Q: What is the target, and where does the binder sit?

A: It is the RNase III domain of ribonuclease 3 from Spiroplasma citri. The binder, a nanobody, covers a largely helical surface mixing hydrophobic and charged residues. All structures and outcomes here are computed predictions, untested by experiment.

Q: The target sequence is: LKAFFKQYHVFIKERQYYLEALTHNSYANEHNLSYTYQRMEFLGDAILAKEISLYLFLSFPDKNEGEITNLRSKIVREGTLAELVRRMNWAPFLLLGKGEIKTKGYEKNRILADIYESMIAALYLDLG

The starting nanobody, numbered sequentially rather than by an antibody scheme, is: QVQLVESGGGLVQAGGSLRLSCAASGSTSSILVTGWYRQAPGKQRELVAVIFFNGLTEYADSVEGRSTISSDNAKNTVYLQLSSLKPEDTAVYYCNADTSFFSGLAEAARYWGQGTQVTVSS

Predicted structure:
């Protein structure tokens, strides 16, 4: 994981944020961990919404609130975020329990979309 | 790093058409949105159209119905087709790419080409 970010000139400082962001509930249950990516996803959802809203607000000064809200919903939908995770190749780092692996959890759009948001939160907490 | 090179500008008669090309190189898989902007003499740079990595497109009101943005991912190239051109469309057209919505990563995440001149004569 550290090596992955290094190739894009991102130098992570606190590895634990990323481990937490990549930990699915199924893995945490099997390993008796006190954390999952769910709290990070909660934070990441807000950070992503803020950043995309700012981008749309600045990019389209002549569009009304309804129009930019609609655009935001099309950008942040589950399939879109899952595709981003696939393009960034974050799925191999996902920590899944054995049952979730058997059902190919690393291919599920919902899990991948959650991971995008949780990793955004990890990057925010680590790098500001 | 992403490098962008625009082409396809030139002199065209009112009512005519042009296709602008934005060829991207470098870390192109990191591009989340590609946009076309324009700046007429003495005016602020304004957005014309964007295309997101998922294919979603959106246009400024001033060009809606007269422009189409599209991409050829195999060539890492984004196109802006302009039609029914008017003298007020005369501007330098710039390609822009954003590689992150997250500003904490993104201080160097916006990339601009050098621009291509479009001149529409009446």
């Amino acid at each position: 994981l550290k090596a992955f970010f290094k190739q894009y000139h991102v130098f992570i400082k606190e590895r634990q944020y990323y481990l937490e962001a990549l930990t699915h509930n199924s893995y945490a249950n099997e390993h008796n961990l006190s954390y999952t990516y769910q709290r990070m996803e909660f934070l990441g959802d807000a950070i992503l919404a803020k950043e995309i809203s700012l981008y749309l607000f600045l990019s389209f000064p002549d569009k009304n609130e309804g129009e930019i809200t609609n655009l935001r919903s099309k950008i942040v939908r589950e399939g879109t975020l899952a595709e981003l995770v696939r393009r960034m190749n974050w799925a191999p780092f996902l920590l899944l329990g054995k049952g979730e692996i058997k059902t190919k959890g690393y291919e599920k759009n919902r899990i991948l979309a959650d991971i995008y948001e949780s990793m955004i939160a990890a990057l925010y907490l680590d790098l500001g | 790093q992403v490098q962008l090179v625009e082409s396809g500008g030139g002199l065209v008669q009112a009512g005519g058409s042009l296709r602008l090309s934005c060829a991207a190189s470098g870390s192109t898989s990191s591009i989340l949105v590609t946009g076309w902007y324009r700046q007429a003499p003495g005016k602020q740079r304004e957005l014309v159209a964007v295309i997101f990595f998922n294919g979603l497109t959106e246009y400024a009101d001033s060009v809606e119905g007269r422009s189409t943005i599209s991409s050829d991912n195999a060539k890492n190239t984004v196109y802006l087709q302009l039609s029914s051109l008017k003298p007020e469309d005369t501007a330098v057209y710039y390609c822009n790419a954003d590689t992150s919505f997250f500003s904490g990563l993104a201080e160097a995440a916006r990339y601009w080409g050098q621009g291509t001149q479009v001149t529409v004569s009446s």

Binder I31 in CDR1 grazes target R87, and F53 in CDR2 covers target T80, E83, L84 and R87. Is I31Y/F53R expected to bind less well than the start?

A: Yes, weaker binding is predicted, so the start remains the reference, the best design so far. Y31 only brushes target L84, while R53 lies against E83 and near R87. Lost packing and charge repulsion may both contribute.

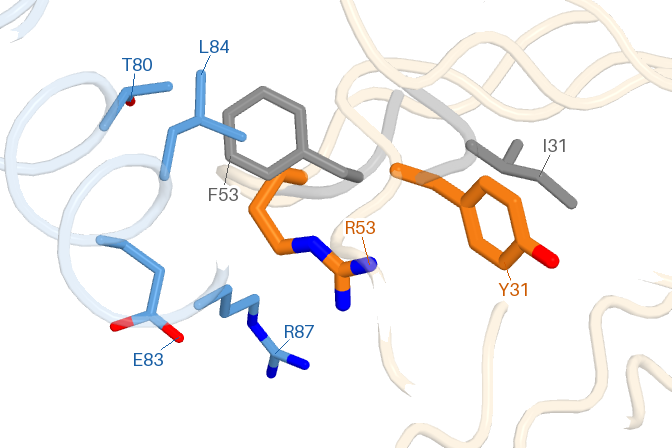
I31Y/F53R near target T80, E83, L84 and R87, with old side chains gray, new ones orange and target residues blue. Each close-up shows one of several predicted models, with close polar atoms joined by dashes; only those that persist from model to model count as bonds in the text.

Q: In CDR3, D98 grazes target Y55, and F102 contacts I47, E51, I120, L123 and Y124. Where does D98Q/F102H stand?

A: Ahead in predicted binding, so it becomes the reference. Q98 rests against target Y55; H102 keeps L123 and hydrogen-bonds to the Y124 backbone. Either edit could be responsible.

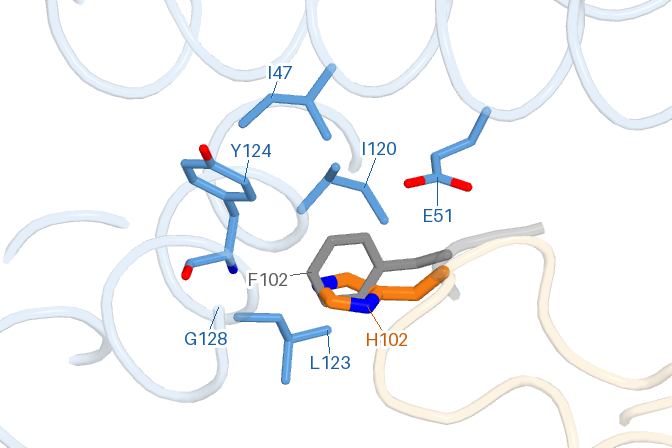
F102H among target I47, E51, I120, L123 and Y124.

Q: Binder F53 and H102 sit as described, and G104 in CDR3 has no stable partner. Does modelled binding survive F53V/H102F/G104V intact?

A: Yes, it is predicted to improve, and all three edits carry forward. The pose shifts: V53 keeps target L84 and R87, F102 now meets E51, I52 and Y55, and V104 covers L123 and Y124. CDR1 also gains contacts with target Q7 and Y8. Broader coverage plausibly helps.

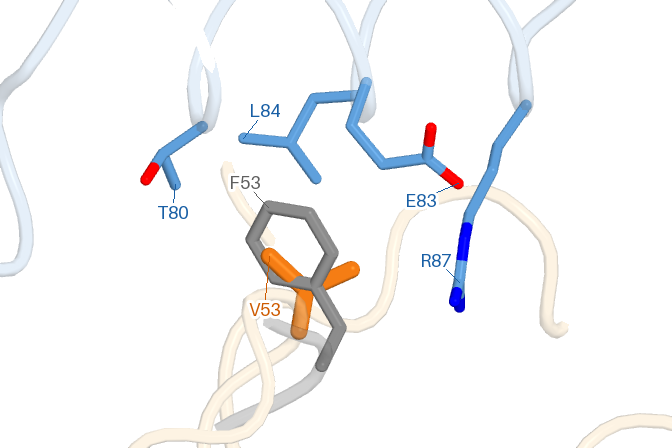
F53V beside target T80, E83, L84 and R87.

Q: S30 in CDR1 hydrogen-bonds to target Y8 and touches M88, while binder F102 lies against E51, I52 and Y55. Is predicted binding stronger or weaker with S30V/F102K?

A: Weaker, as modelled. In a shifted pose, V30 touches target R87 and M88, and K102 reaches E51, Y124 and the G128 backbone. Giving up the Y8 bond and the ring's packing may outweigh those gains.

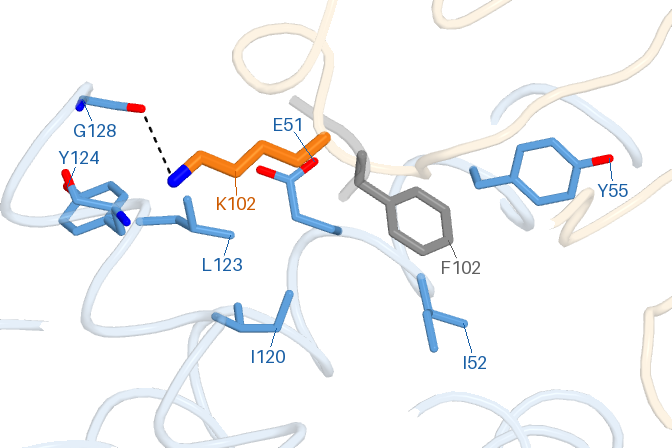
F102K near target E51, I52, Y55, Y124 and G128.

Q: Binder V53 touches target L84 and R87. In CDR3, F101 nestles among target F4, F5, Y8, M88, W90 and L123, and S103 hydrogen-bonds to E51. Is V53T/F101L/S103N expected to bind less well than the reference?

A: Yes, weaker binding is predicted. T53 gains a hydrogen bond to target R87, but L101 retains only M88 and W90, and N103 touches E51 without bonding. Leucine may underfill the pocket, though its effect is not isolated.

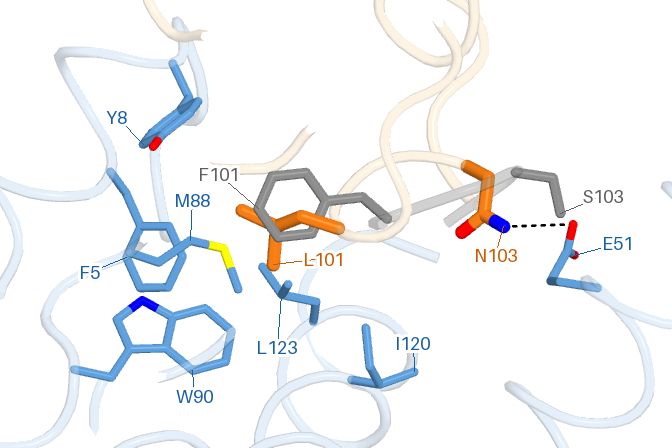
F101L/S103N with target F5, Y8, E51, M88, W90 and L123.

Q: L32 in CDR1 skims target I52 and L84. Binder F52 in CDR2 contacts Y55 and I75, and binder Q98 also meets Y55. Where does L32M/F52L/Q98M fall?

A: Behind the reference, by prediction. M32 fits against target I52, I75 and L84, and M98 keeps Y55, but L52 holds only I75. Losing the aromatic pairing may matter, as may binder N54's lost hydrogen bond to target K74.

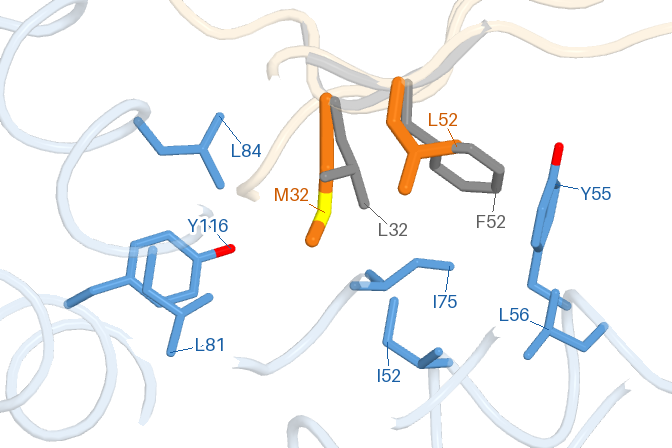
L32M/F52L beside target I52, Y55, I75 and L84.

Q: Binder S30 still engages target Y8 and M88, and F102 still meets E51, I52 and Y55. Does computed binding withstand S30R/F102E?

A: No, it is predicted to weaken. R30 touches target Y8 without the hydrogen bond, and E102 loses the ring's contacts while sitting near E51. The two acids probably repel.

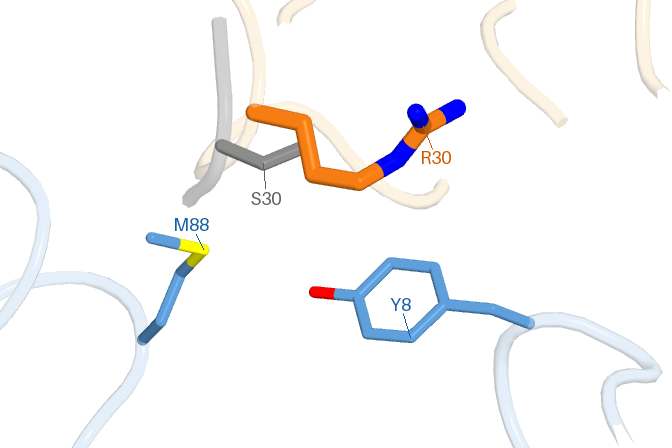
S30R beside target Y8 and M88.

Q: E58 in CDR2 touches target F60 and L71 and forms a salt bridge with K63. In CDR3, V104 covers target L123 and Y124, and A108 grazes Y8. Which word fits the predicted binding of E58K/V104G/A108E: stronger or weaker?

A: Much weaker, as computed. K58 keeps target F60 and L71 but loses the bridge, G104 merely brushes G128, and E108 finds no lasting partner. Reversing a matched charge while stripping hydrophobic contact probably explains the drop.

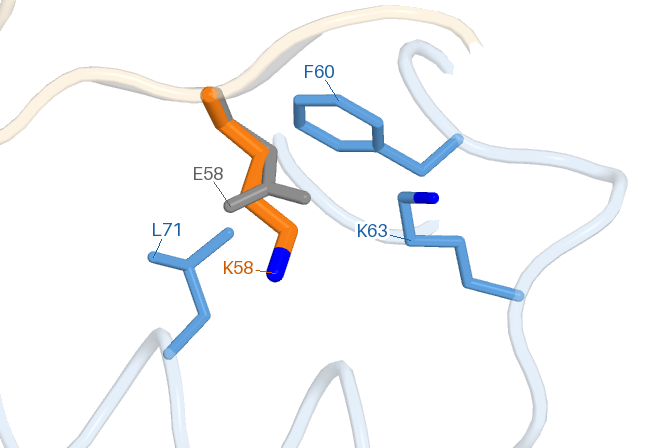
E58K with target F60, K63 and L71.

Q: S100 in CDR3 touches target L84 and Y116, its backbone hydrogen-bonding to the latter. Is S100M expected to bind less well than the reference?

A: No, better binding is predicted, and this variant becomes the reference. M100 keeps those contacts and adds target M88 and W90. The longer nonpolar side chain seems to fill hydrophobic space, outweighing some lost CDR1 contacts.

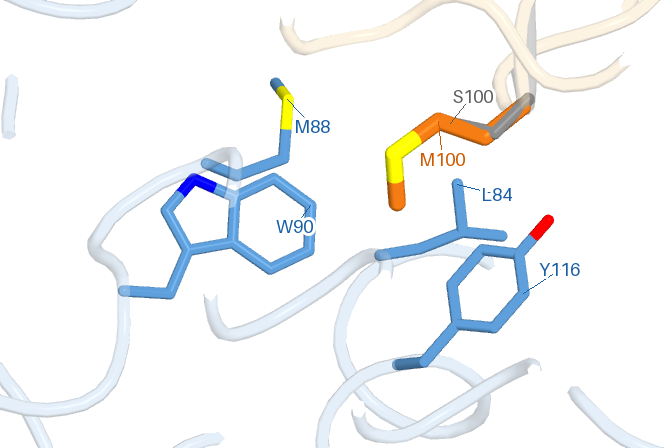
S100M among target L84, M88, W90 and Y116.

Q: S29 in CDR1 leans on target R87 and hydrogen-bonds to its backbone. Where does S29W stand against the reference?

A: Far behind in predicted binding. W29 leaves target R87 for F4, Y8 and M88, while binder S30 loses M88 and M100 loses L84. The bulky ring may disturb its neighbors' fit.

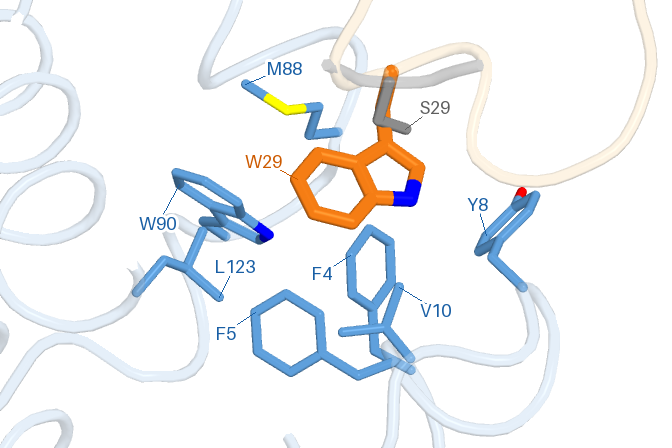
S29W near target F4, Y8 and M88, with the old binder laid onto the new pose.

Q: S27 in CDR1 touches target Y8, binder V53 meets L84 and R87, and binder M100 contacts L84, M88, W90 and Y116. Does predicted binding survive S27M/V53D/M100S?

A: No, modelled binding weakens greatly, and the pose shifts. M27 touches target Q7 and Y8, and D53 forms a salt bridge with R87, but S100 has no stable contact. The bridge apparently cannot offset the lost hydrophobic packing.

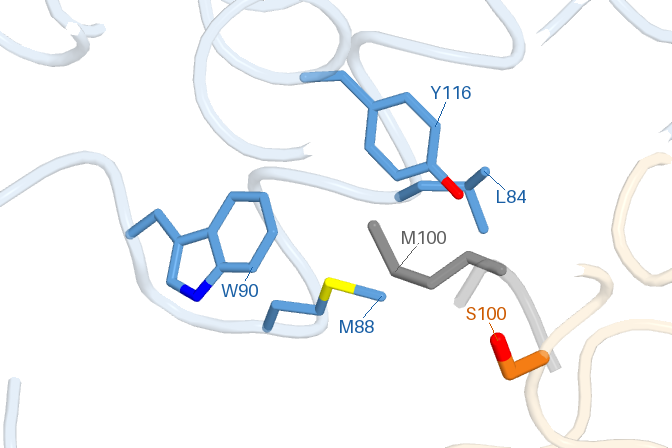
M100S with target L84, M88, W90 and Y116.

Q: Binder S27 again starts against target Y8. Is modelled binding stronger or weaker with S27A?

A: Neither; predicted binding is about equal, and the reference stays. A27 touches target Q7 and Y8, bonding to Y8 through its backbone, while binder F101 loses M88 and W90. Gains and losses may cancel.

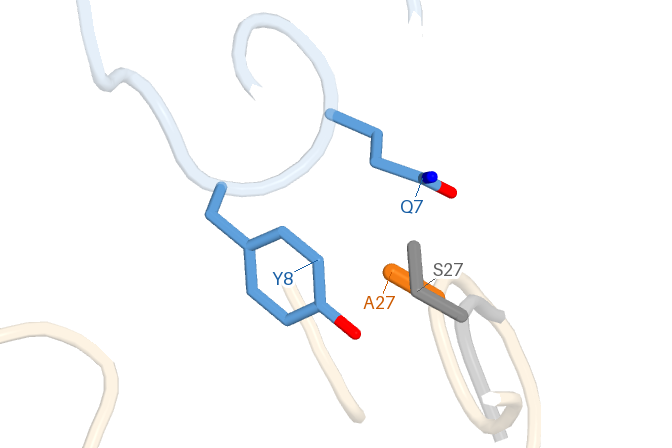
S27A beside target Q7 and Y8.

Q: In CDR1, S27 meets target Y8, S29 bonds to R87, and V33 rests on Y55. Is S27M/S29N/V33A predicted to bind less well?

A: No, better binding is expected, making it the reference. M27 spans target Q7 and Y8, N29 touches R87 without the bond, and A33 only grazes Y55. Binder E58 also gains packing against K63. These contacts do not clearly explain the improvement.

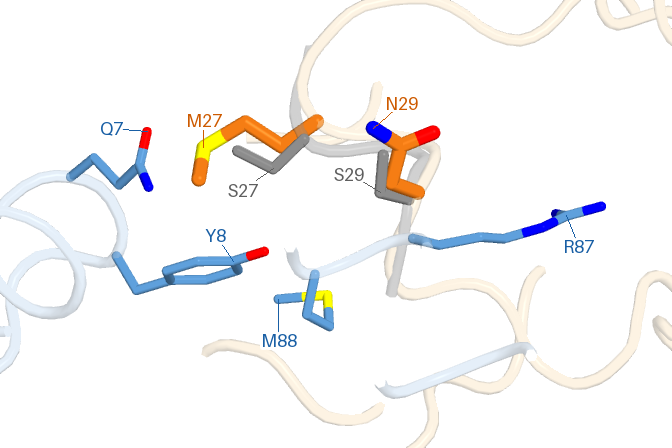
S27M/S29N near target Q7, Y8, R87 and M88.

Q: N54 in CDR2 hydrogen-bonds to target T80 and the K74 backbone, and binder M100 still contacts L84, M88, W90 and Y116. Where does N54Y/M100S land?

A: Far behind the reference, by prediction. Y54 touches target T80 but makes neither bond, and S100 again lacks a steady partner. Both losses could contribute.

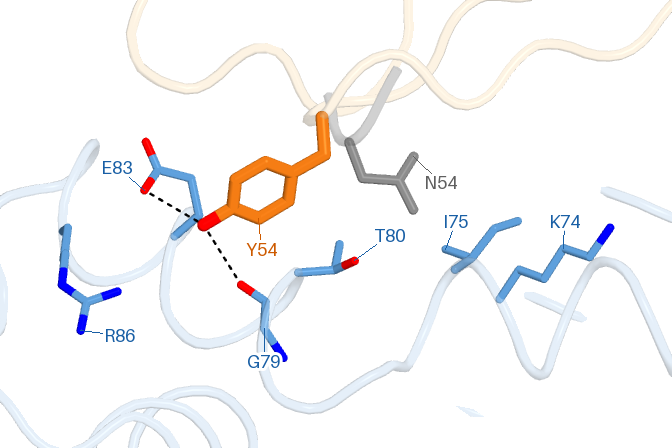
N54Y near target K74, I75, T80 and E83.

Q: Does predicted binding survive M100N alone, at that same hydrophobic patch?

A: No, computed binding weakens sharply. N100 holds no stable contact, binder F101 loses target W90, and F102 loses L48 and Y55. A polar amide probably suits this patch poorly and unsettles the loop.

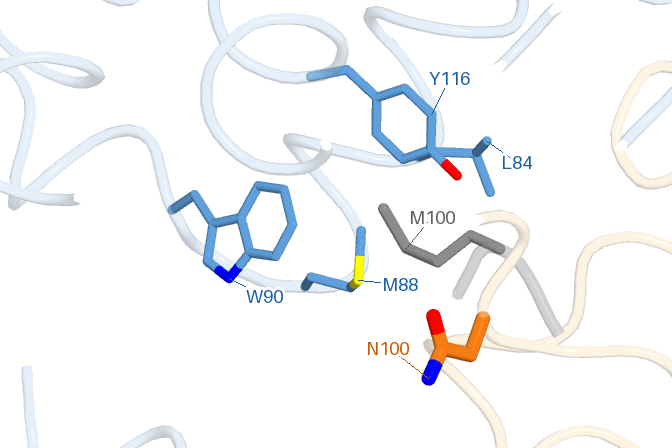
M100N among target L84, M88, W90 and Y116.

Q: Which design is best overall?

A: The one carrying S27M/S29N/V33A/F53V/D98Q/S100M/G104V. It is predicted to bind far better than the start, with a confidently modelled interface.

Its sequence is: QVQLVESGGGLVQAGGSLRLSCAASGMTNSILATGWYRQAPGKQRELVAVIFVNGLTEYADSVEGRSTISSDNAKNTVYLQLSSLKPEDTAVYYCNAQTMFFSVLAEAARYWGQGTQVTVSS

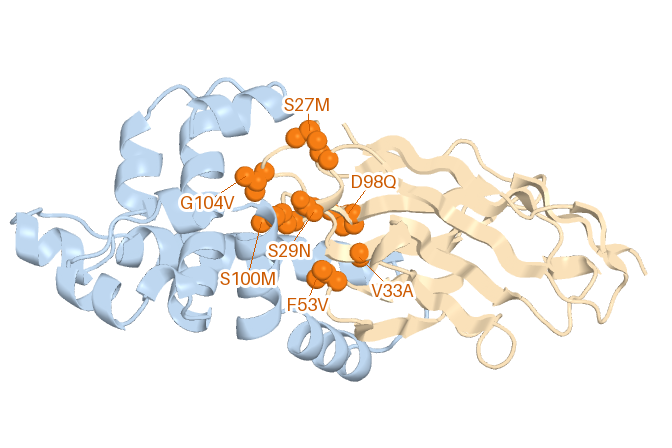
The final complex, with the target pale blue, the binder pale orange and side chains that differ from the start as orange spheres.

Q: What does this target want from a binder?

A: The predictions favor a hydrophobic CDR3: M100 against target L84, M88, W90 and Y116; aromatic F101 against Y8, M88, W90 and L123; F102 against L48, I52 and Y55; and V104 over L123 and Y124. Methionine at 100 has the clearest support, because single edits isolate it.

Around that core, on evidence from combined edits, they favor binder F52 on target Y55 and I75, a compact V53 on L84 and R87, and matched polar groups: binder N54 to target K74 and T80, E58 to K63, and S103 to E51. Binder position 27 appears tolerant.

They disfavor small polar residues at 100 and tryptophan at 29. Less certainly, they disfavor shrinking the rings at 52 or 101, charging 102, and placing like charges beside target E51, K63 or R87.